User: The target is the bacterial sensor histidine kinase RcsC: MRLRVVVVDDDELIRSLTSSALESRGYEVIACSEPLFCPVYLDRKCPCPQNQLCCDVIITDINMPNMTGLEFIENQRKNGCKVPYMAIMSGSWTDAELEQAKSLGCHVFRKPLSIDVFDEWLDECEKSIDPNRKLSDFPYKNQQD

The starting antibody Fv, numbered sequentially along each chain, is: VH: EVQLVESGGGLVQPGGSLRLSCAASGFTDDNAPLHWVRQAPGKGLEWVGLILSDLGITIYDPKFQDRATISADNSKNTAYLQMNSLRAEDTAVYYCARIDGGGFAYWGQGTLVTVSS VL: DIQMTQSPSSLSASVGDRVTITCRASRDVGGYVNWYQQKPGKAPKVLIYYTSTLEEGVPSRFSGSGSGTDYTLTISSLQPEDFATYYCLQFAKAPLTFGQGTKVEIK

Folding the sequences together gives this model.
């Protein structure tokens, strides 16, 4: 199944490697270096047309300048984002961070990322996502109806 | 109708301070980021920074971080740019702007700040 | 900080000419590049966002392309109203940075 995944990570190498792994699964990847200029967040509102999701999965690093991955996901939820799967990656997790991620319904990954763990989670996402769902033309503003 | 209006420009002595205002009206989302962009006479565009007032987040180009403060008053739908320790090179038209769909779709008319030598 | 190096700095062309303006980013900006037109005494106007998406109401003679570090604005058939200065902008990472501008003069 072809998923659309948004990847947010300020580390260019990690962002590229994560994107390549997702692309090798046949996924459409939208890569961003930080949340504020990520298309799913940029206008501070859900950009998705009614009943058409902007993406299936958001995967974000936790430590980024200006806004953490936890802050990013929290604001996505507050702004009515309907993306079904969200995950946060960190090299280290405090108990407070794990509590917050759990309360937001996020999957957590520990860096360095094990490809087997990553693939197992993506397989679970594919099982629960409707293969006939419609995705918006996001991030392309002028292509929407 | 959607509108951004800058004000507060004028003549300032070197070393002085100035506060610019950007009043927003007609926007349906009150929490979208507001950006400041400037342009020296005959020169190119330069991004100064932004504010997300509901989250208390401000981001500056490092060139301005020591002497610029962006703030907002959401009850007035107004953002502010406070500039301190002004120099001749700060002479510019200052715009406020908002992004829509990944680009600065909304701009004010600009307000001129002149720092006399 | 990501530098955007725009070229040429100015050009003169005849009505009907094809005009090409380039921007080079100092690092990969992932297609997060906009193009703006500015006429004297006016605020900038967005033409193209995210490399190639034309803003509504912008004439189809304008187009954008590129990837990675290299981006291009093309005017397929220059019109008299296209006399202006053009800027690229990267919005991949703060601080947002503009190119130096390209002044287009009609012969």
């Amino acid at each position: 199944m072809r998923l659309r995944v948004v990847v947010v990570d300020d580390d260019e190498l990690i962002r590229s490697l994560t994107s390549s792994a997702l692309e090798s699964r046949g996924y459409e990847v939208i890569a961003c270096s930080e949340p504020l200029f990520c298309p799913v967040y940029l206008d501070r509102k859900c950009p998705c047309p009614q009943n058409q999701l902007c993406c299936d999965v958001i995967i974000t690093d936790i430590n980024m300048p200006n806004m953490t991955g936890l802050e990013f996901i929290e604001n996505q939820r507050k702004n009515g984002c309907k993306v079904p799967y969200m995950a946060i990656m960190s090299g280290s997790w405090t108990d407070a961070e794990l509590e917050q991620a759990k309360s937001l319904g996020c999957h957590v990954f520990r860096k360095p990322l094990s490809i087997d763990v990553f693939d197992e989670w993506l397989d679970e996402c594919e099982k629960s996502i409707d293969p006939n769902r419609k995705l918006s033309d996001f991030p392309y503003k002028n292509q929407q109806d | 109708e959607v509108q951004l209006v800058e004000s507060g420009g004028g003549l300032v002595q070197p070393g002085g301070s100035l506060r610019l205002s950007c009043a927003a009206s007609g926007f349906t989302d009150d929490n979208a980021p507001l950006h400041w962009v400037r342009q020296a006479p005959g020169k190119g565009l330069e991004w100064v920074g932004l504010i997300l007032s509901d989250l208390g987040i401000t981001i500056y180009d490092p060139k301005f971080q020591d002497r610029a403060t962006i703030s907002a008053d959401n009850s007035k739908n107004t953002a502010y740019l406070q500039m301190n320790s002004l120099r001749a090179e700060d002479t510019a038209v200052y715009y406020c702007a908002r992004i829509d769909g990944g680009g600065f779709a909304y701009w004010g008319q600009g307000t001129l700040v002149t720092v006399s030598s | 900080d990501i530098q955007m190096t725009q070229s040429p700095s100015s050009l003169s062309a005849s009505v009907g000419d094809r005009v090409t303006i380039t921007c080079r980013a100092s690092r990969d900006v992932g297609g997060y590049v906009n193009w703006y037109q500015q006429k004297p005494g006016k605020a900038p106007k967005v033409l193209i966002y995210y490399t190639s998406t034309l803003e509504e109401g912008v004439p189809s003679r304008f187009s954008g392309s590129g990837s990675g570090t290299d981006y291009t604005l093309t005017i397929s058939s220059l019109q008299p109203e296209d006399f202006a200065t053009y800027y690229c902008l990267q919005f991949a990472k703060a601080p947002l940075t503009f190119g130096q501008g390209t002044k287009v003069e009609i012969k």

Reply: All structures and binding effects here are computed by a model, not measured.

User: Categorise heavy p.Ala32Leu + heavy p.Leu52Phe + light p.Tyr32Ser + light p.Tyr49Asp: affinity-enhancing, affinity-reducing or affinity-neutral.

Reply: Predicted to be affinity-reducing, so the starting design remains the template. Light Tyr32 hydrogen-bonds to the backbone of target Ala31 and rests against target Pro39, and serine does neither. Heavy Phe52 trades target Arg44 for Tyr41. These changes may outweigh heavy Leu32's closer fit against target Asp43 and Arg44 and light Asp49's new salt bridge to target Lys141.

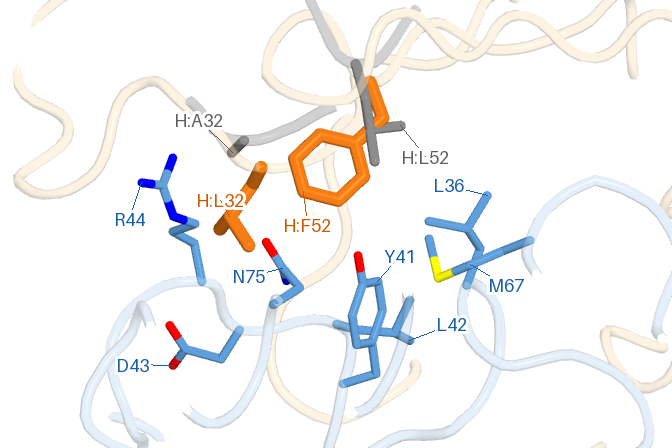
Heavy p.Leu52Phe + heavy p.Ala32Leu near target Leu36, Tyr41, Asp43 and Arg44, with old side chains gray, new ones orange and target residues blue. The close-ups each come from a single predicted structure, whose polar contacts are dashed; the text counts only contacts that most of the models share.

User: Suppose heavy p.Pro33Thr + light p.Tyr32Val were present. Would this be a poorer binder?

Reply: Yes, a far poorer one is predicted. Heavy position 33 only grazes the target either way. Valine at light 32 is short and has no hydroxyl, and the links to target Ala31 and Pro39 disappear again, making that substitution the likelier cause.

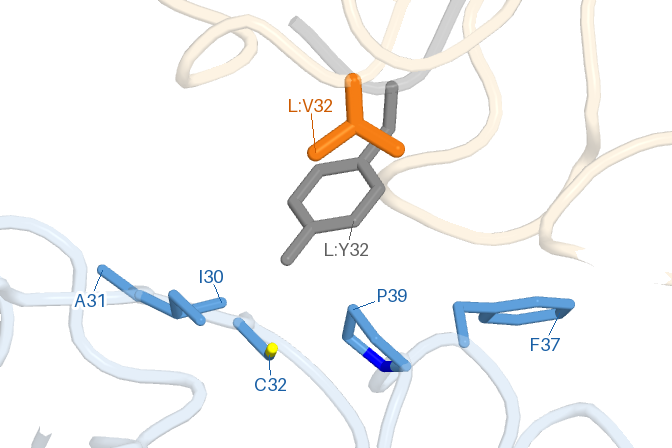
Light p.Tyr32Val beside target Ala31, Cys32 and Pro39.

User: Predict the direction in which heavy p.Ile99Phe + heavy p.Asp100Lys shifts affinity.

Reply: Upward; predicted affinity rises, and this variant becomes the template. In CDR-H3, heavy Phe99 keeps isoleucine's contact with target Leu42 and also reaches target Phe37, which heavy His35 and light Phe91 now meet too. Heavy Lys100 makes little contact but removes a negative charge beside target Asp43. Aromatic packing, relief of repulsion or both could explain the gain.

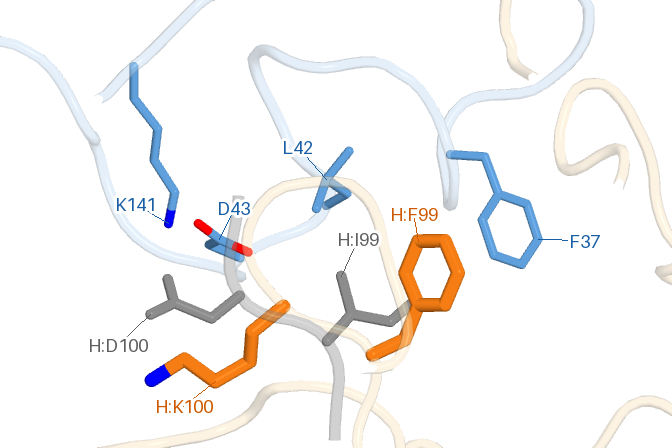
Heavy p.Ile99Phe + heavy p.Asp100Lys with target Phe37, Leu42 and Asp43.

User: If the binder carried heavy p.Asn31Tyr, would binding get stronger?

Reply: No, modelled binding stays about the same, and the template is kept. Either residue at this CDR-H1 position lies against target Arg44 and hydrogen-bonds to it through the binder's backbone, so the ring adds no new interaction.

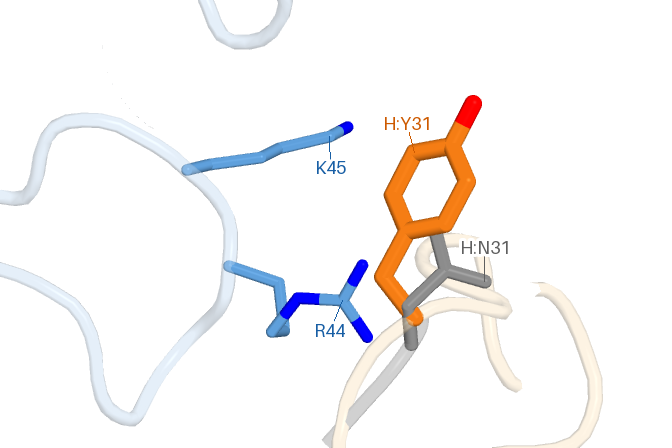
Heavy p.Asn31Tyr next to target Arg44 and Lys45.

User: How would you categorise heavy p.Gly101Ser + light p.Ala94Lys?

Reply: As strongly affinity-reducing in the prediction. Heavy 101 keeps its backbone hydrogen bond to target Asp43, while light 94 exchanges its backbone hydrogen bond to target Glu34 for a salt bridge. The contacts hardly explain so large a drop, though one or both positions may need a small residue.

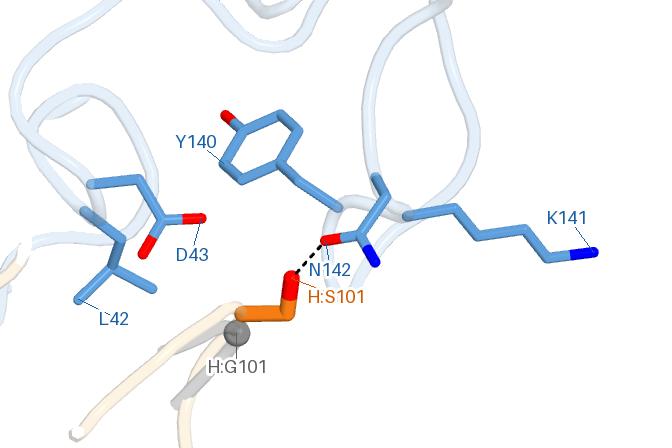
Heavy p.Gly101Ser near target Leu42, Asp43 and Lys141.

User: Suppose the template had heavy p.Asn31Glu + heavy p.Ile57Ala + heavy p.Gly101Tyr + light p.Phe91Val. Would it bind more poorly?

Reply: Yes, it is expected to bind much more poorly. Heavy Tyr101 hydrogen-bonds to target Asp145 but gives up glycine's backbone bond to target Asp43, and heavy Glu31 loses the backbone bond to target Arg44. Light Val91 only skims target Phe37, and heavy Ala57 sheds marginal contacts. The lost backbone bonds may matter, but no substitution is tested alone.

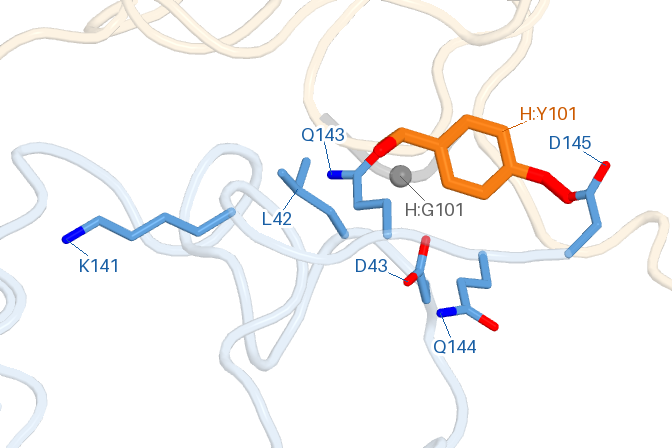
Heavy p.Gly101Tyr with target Asp43, Gln143 and Asp145.

User: Which way does heavy p.Leu52Met + heavy p.Ile59Gln + heavy p.Gly101His + light p.Phe91Ile shift affinity?

Reply: Downward; computed affinity drops steeply. Yet heavy Met52 adds contact with target Tyr41, heavy Gln59 hydrogen-bonds to target Glu34, and heavy His101 bonds to target Gln143 while still holding target Asp43. Against that, light 91 and heavy His35 loosen their grip on target Phe37. Every variant replacing heavy Gly101 so far fares badly, which suggests that CDR-H3 needs glycine's small size or backbone freedom.

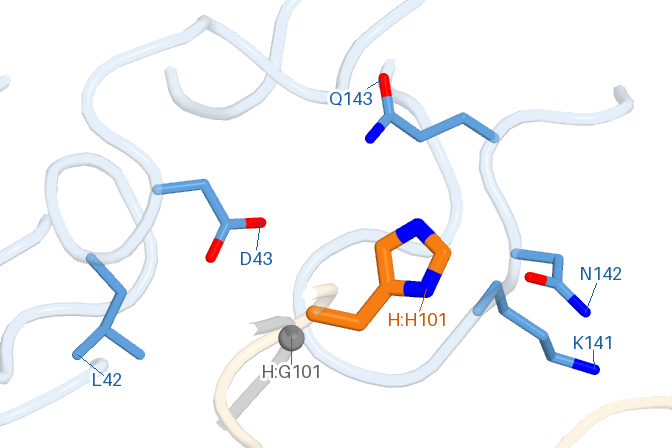
Heavy p.Gly101His alongside target Asp43 and Gln143.

User: If the binder carried light p.Gly30Leu, would it bind more strongly?

Reply: Yes, stronger binding is predicted, and the substitution joins the template. Glycine at this CDR-L1 position has no lasting contact, whereas leucine nestles against target Arg15, Ala31 and Cys32. Its nonpolar side chain probably covers surface that was going unused.

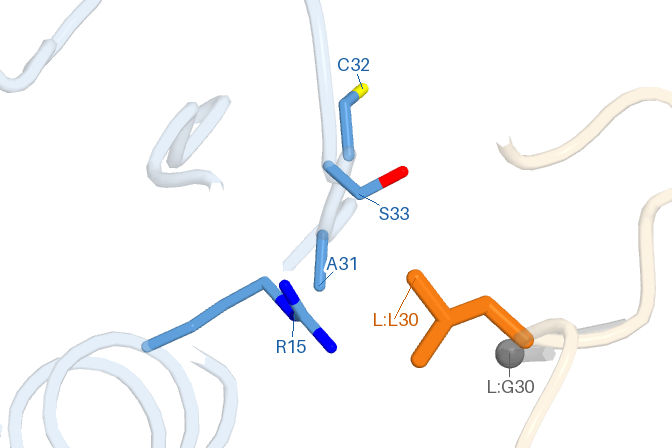
Light p.Gly30Leu with target Arg15, Ala31 and Cys32.

User: Categorise the effect of light p.Phe91Thr on affinity.

Reply: Affinity-neutral as modelled, so the template stands. Phenylalanine in CDR-L3 sits against target Phe37, which threonine only brushes. That ring appears dispensable, perhaps because other binder residues still surround target Phe37.

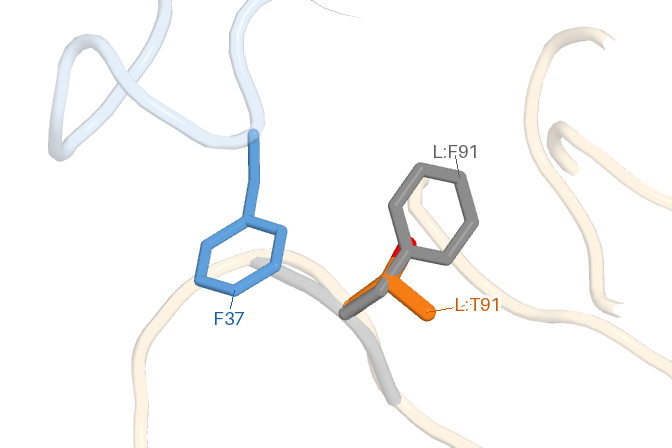
Light p.Phe91Thr beside target Phe37.

User: Suppose heavy p.Phe99Ser + light p.Tyr32Lys + light p.Tyr50Lys + light p.Thr53Arg were present. Would the binder be poorer?

Reply: Yes, far poorer by prediction, and the model cannot place it reliably, so its new contacts are unknown. Three rings go at once: heavy Phe99 on target Phe37 and Leu42, light Tyr32 on target Ala31, Cys32 and Pro39, and light Tyr50 on target Pro39 and Tyr140. Polar replacements probably suit these largely nonpolar patches badly, and arginine at light 53 might repel target Lys141, which the threonine touches.

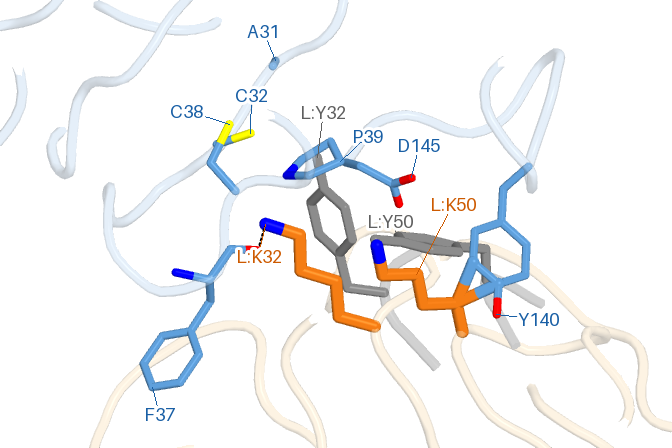
Light p.Tyr32Lys + light p.Tyr50Lys near target Ala31, Pro39 and Tyr140.

User: Predict the direction of the affinity shift for heavy p.Pro33Gln + light p.Phe91Thr.

Reply: Neither direction; predicted affinity is about unchanged, and the template stays. Heavy Pro33 scarcely reaches the target, while glutamine lies against target Leu36 and hydrogen-bonds to its backbone. However, heavy Asn31 moves from target Arg44 to Asp43, and heavy Leu52 also leaves that arginine, so gains and losses may cancel. Light Thr91 again eases off target Phe37.

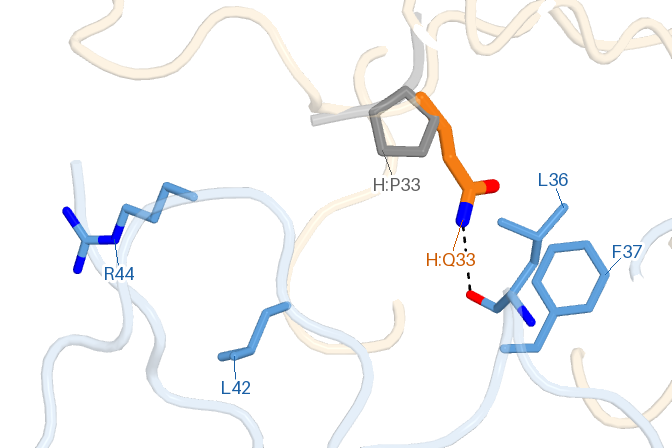
Heavy p.Pro33Gln with target Leu36, Leu42 and Arg44.

User: With heavy p.His35Ile + heavy p.Phe99Ile + light p.Phe91Thr + light p.Leu96Tyr, would binding get stronger?

Reply: No, it is predicted to weaken instead. All four template residues touch target Phe37. Heavy Ile35 loses that contact, as does heavy Leu50, and heavy Ile99 no longer reaches target Leu42. Light Tyr96 adds a hydrogen bond to target Glu34, which apparently cannot make up for the disturbed hydrophobic cluster.

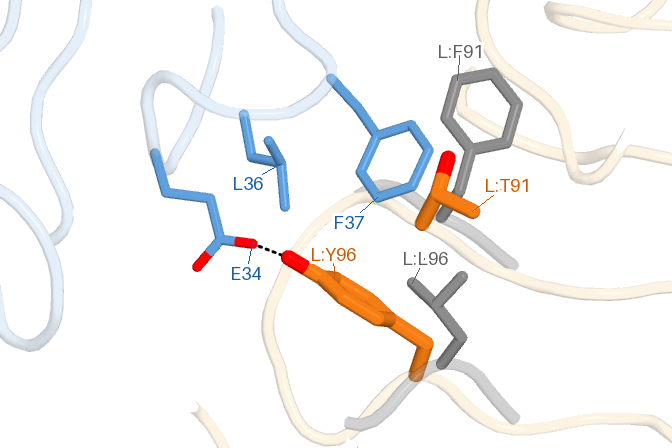
Light p.Leu96Tyr + light p.Phe91Thr by target Glu34, Leu36 and Phe37.

User: Which category fits heavy p.Asp29Thr + heavy p.Ile57Leu + light p.Tyr49Gln + light p.Lys93Arg?

Reply: Affinity-neutral, according to the model, so none is carried forward. Heavy 29 loses a salt bridge to target Lys45, and light 49 lets go of target Lys141. Light Arg93 settles closer to target Glu34, while heavy 57 stays marginal. These contacts seem either minor or mutually offsetting.

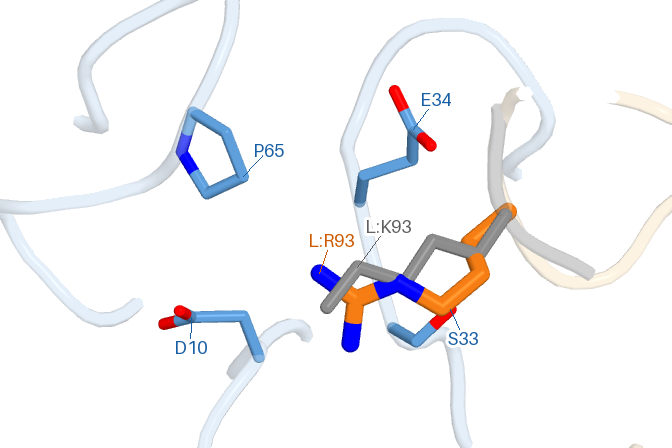
Light p.Lys93Arg near target Ser33 and Glu34.

User: Suppose heavy p.Asp54Gln + heavy p.Ile57Arg + light p.Tyr49Trp + light p.Phe91Thr were present. Would this become a poorer binder?

Reply: No, a better one is predicted, and it becomes the template. Where isoleucine only grazes the target, heavy Arg57 extends from CDR-H2 to form a salt bridge with target Glu71 and a hydrogen bond to the backbone of target Asn66. The broader ring of light Trp49, a framework residue, covers target Pro139 as well as Lys141. These gains plausibly outweigh heavy Asp54's lost salt bridge to target Arg44 and light 91's fainter contact with target Phe37. The binder also shifts on the target, and no single substitution can take the credit.

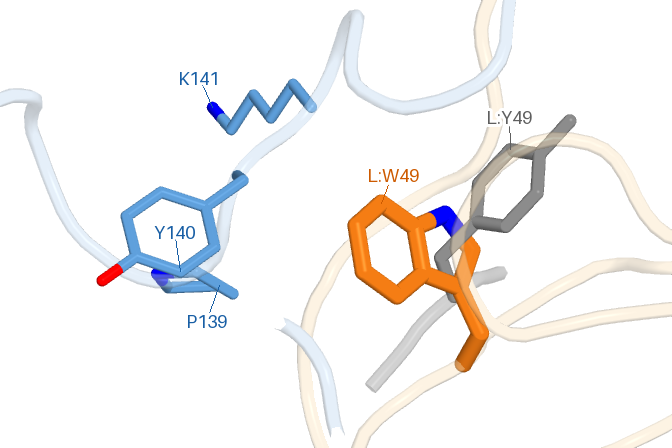
Light p.Tyr49Trp with target Pro139, Tyr140 and Lys141.

User: In which direction does light p.Ala94Arg move affinity?

Reply: Downward; expected affinity falls sharply, and no dependable binding arrangement emerges. In the template, the backbone of light Ala94 in CDR-L3 hydrogen-bonds to target Glu34. Together with the earlier lysine variant, this suggests that a long, positive side chain fits badly here despite the neighbouring acid.

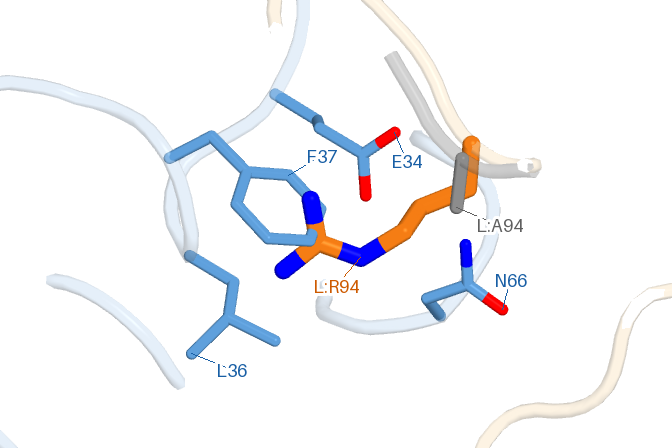
Light p.Ala94Arg, laid onto the template's pose, near target Glu34, Leu36 and Phe37.

User: If the binder carried heavy p.Asp30Ser + heavy p.Leu52Tyr + heavy p.Arg57Lys + heavy p.Ile59Thr, would binding strengthen?

Reply: No, predicted binding weakens greatly, and the complex is too uncertain to read new contacts from. Serine cannot keep heavy Asp30's salt bridge to target Arg44, and tyrosine may crowd target Leu36 where heavy Leu52 fits. Lysine may not reproduce heavy Arg57's bonds to target Asn66 and Glu71, and threonine offers that asparagine less surface than heavy Ile59 does. Any of these could contribute.

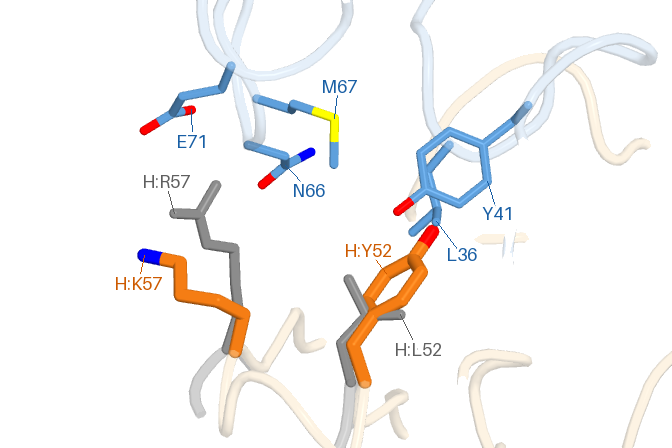
Heavy p.Leu52Tyr + heavy p.Arg57Lys, laid onto the template's pose, near target Leu36, Asn66 and Glu71.

User: Which design is best overall?

Reply: The current template, which is predicted to bind far better than the start. It carries p.Asp54Gln + p.Ile57Arg + p.Ile99Phe + p.Asp100Lys on the heavy chain and p.Gly30Leu + p.Tyr49Trp + p.Phe91Thr on the light chain.

Its sequence is: VH: EVQLVESGGGLVQPGGSLRLSCAASGFTDDNAPLHWVRQAPGKGLEWVGLILSQLGRTIYDPKFQDRATISADNSKNTAYLQMNSLRAEDTAVYYCARFKGGGFAYWGQGTLVTVSS VL: DIQMTQSPSSLSASVGDRVTITCRASRDVLGYVNWYQQKPGKAPKVLIWYTSTLEEGVPSRFSGSGSGTDYTLTISSLQPEDFATYYCLQTAKAPLTFGQGTKVEIK

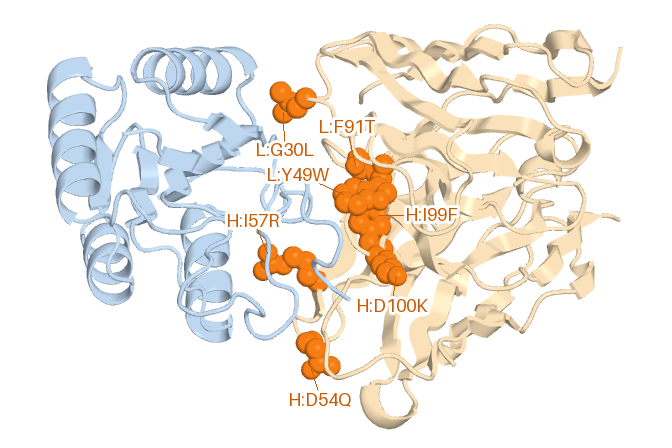
The final complex, with the target pale blue, the binder pale orange and side chains that differ from the start as orange spheres.

User: What does this target want from a binder?

Reply: The predictions favor a hydrophobic cluster around target Leu36 and Phe37, built from an aromatic ring at heavy 99 and leucines at heavy 50, heavy 52 and light 96. They also favor leucine at light 30, the one gain traced to a single substitution, and tyrosine at light 32, both against target Ala31 and Cys32. Aromatics at light 49 and 50 cover target Pro139. Among charges, the best model has heavy Arg57 facing target Glu71, heavy Asp30 facing target Arg44 and no acid at heavy 100. Light 91 tolerates threonine.

The predictions disfavor long, positive side chains at light 94, where alanine serves well. They also argue against replacing light Tyr32, heavy Leu52 or heavy Gly101, although that evidence comes only from combined substitutions. Overall, they favor adding contacts at underused positions while preserving the hydrophobic cluster and the small loop residues.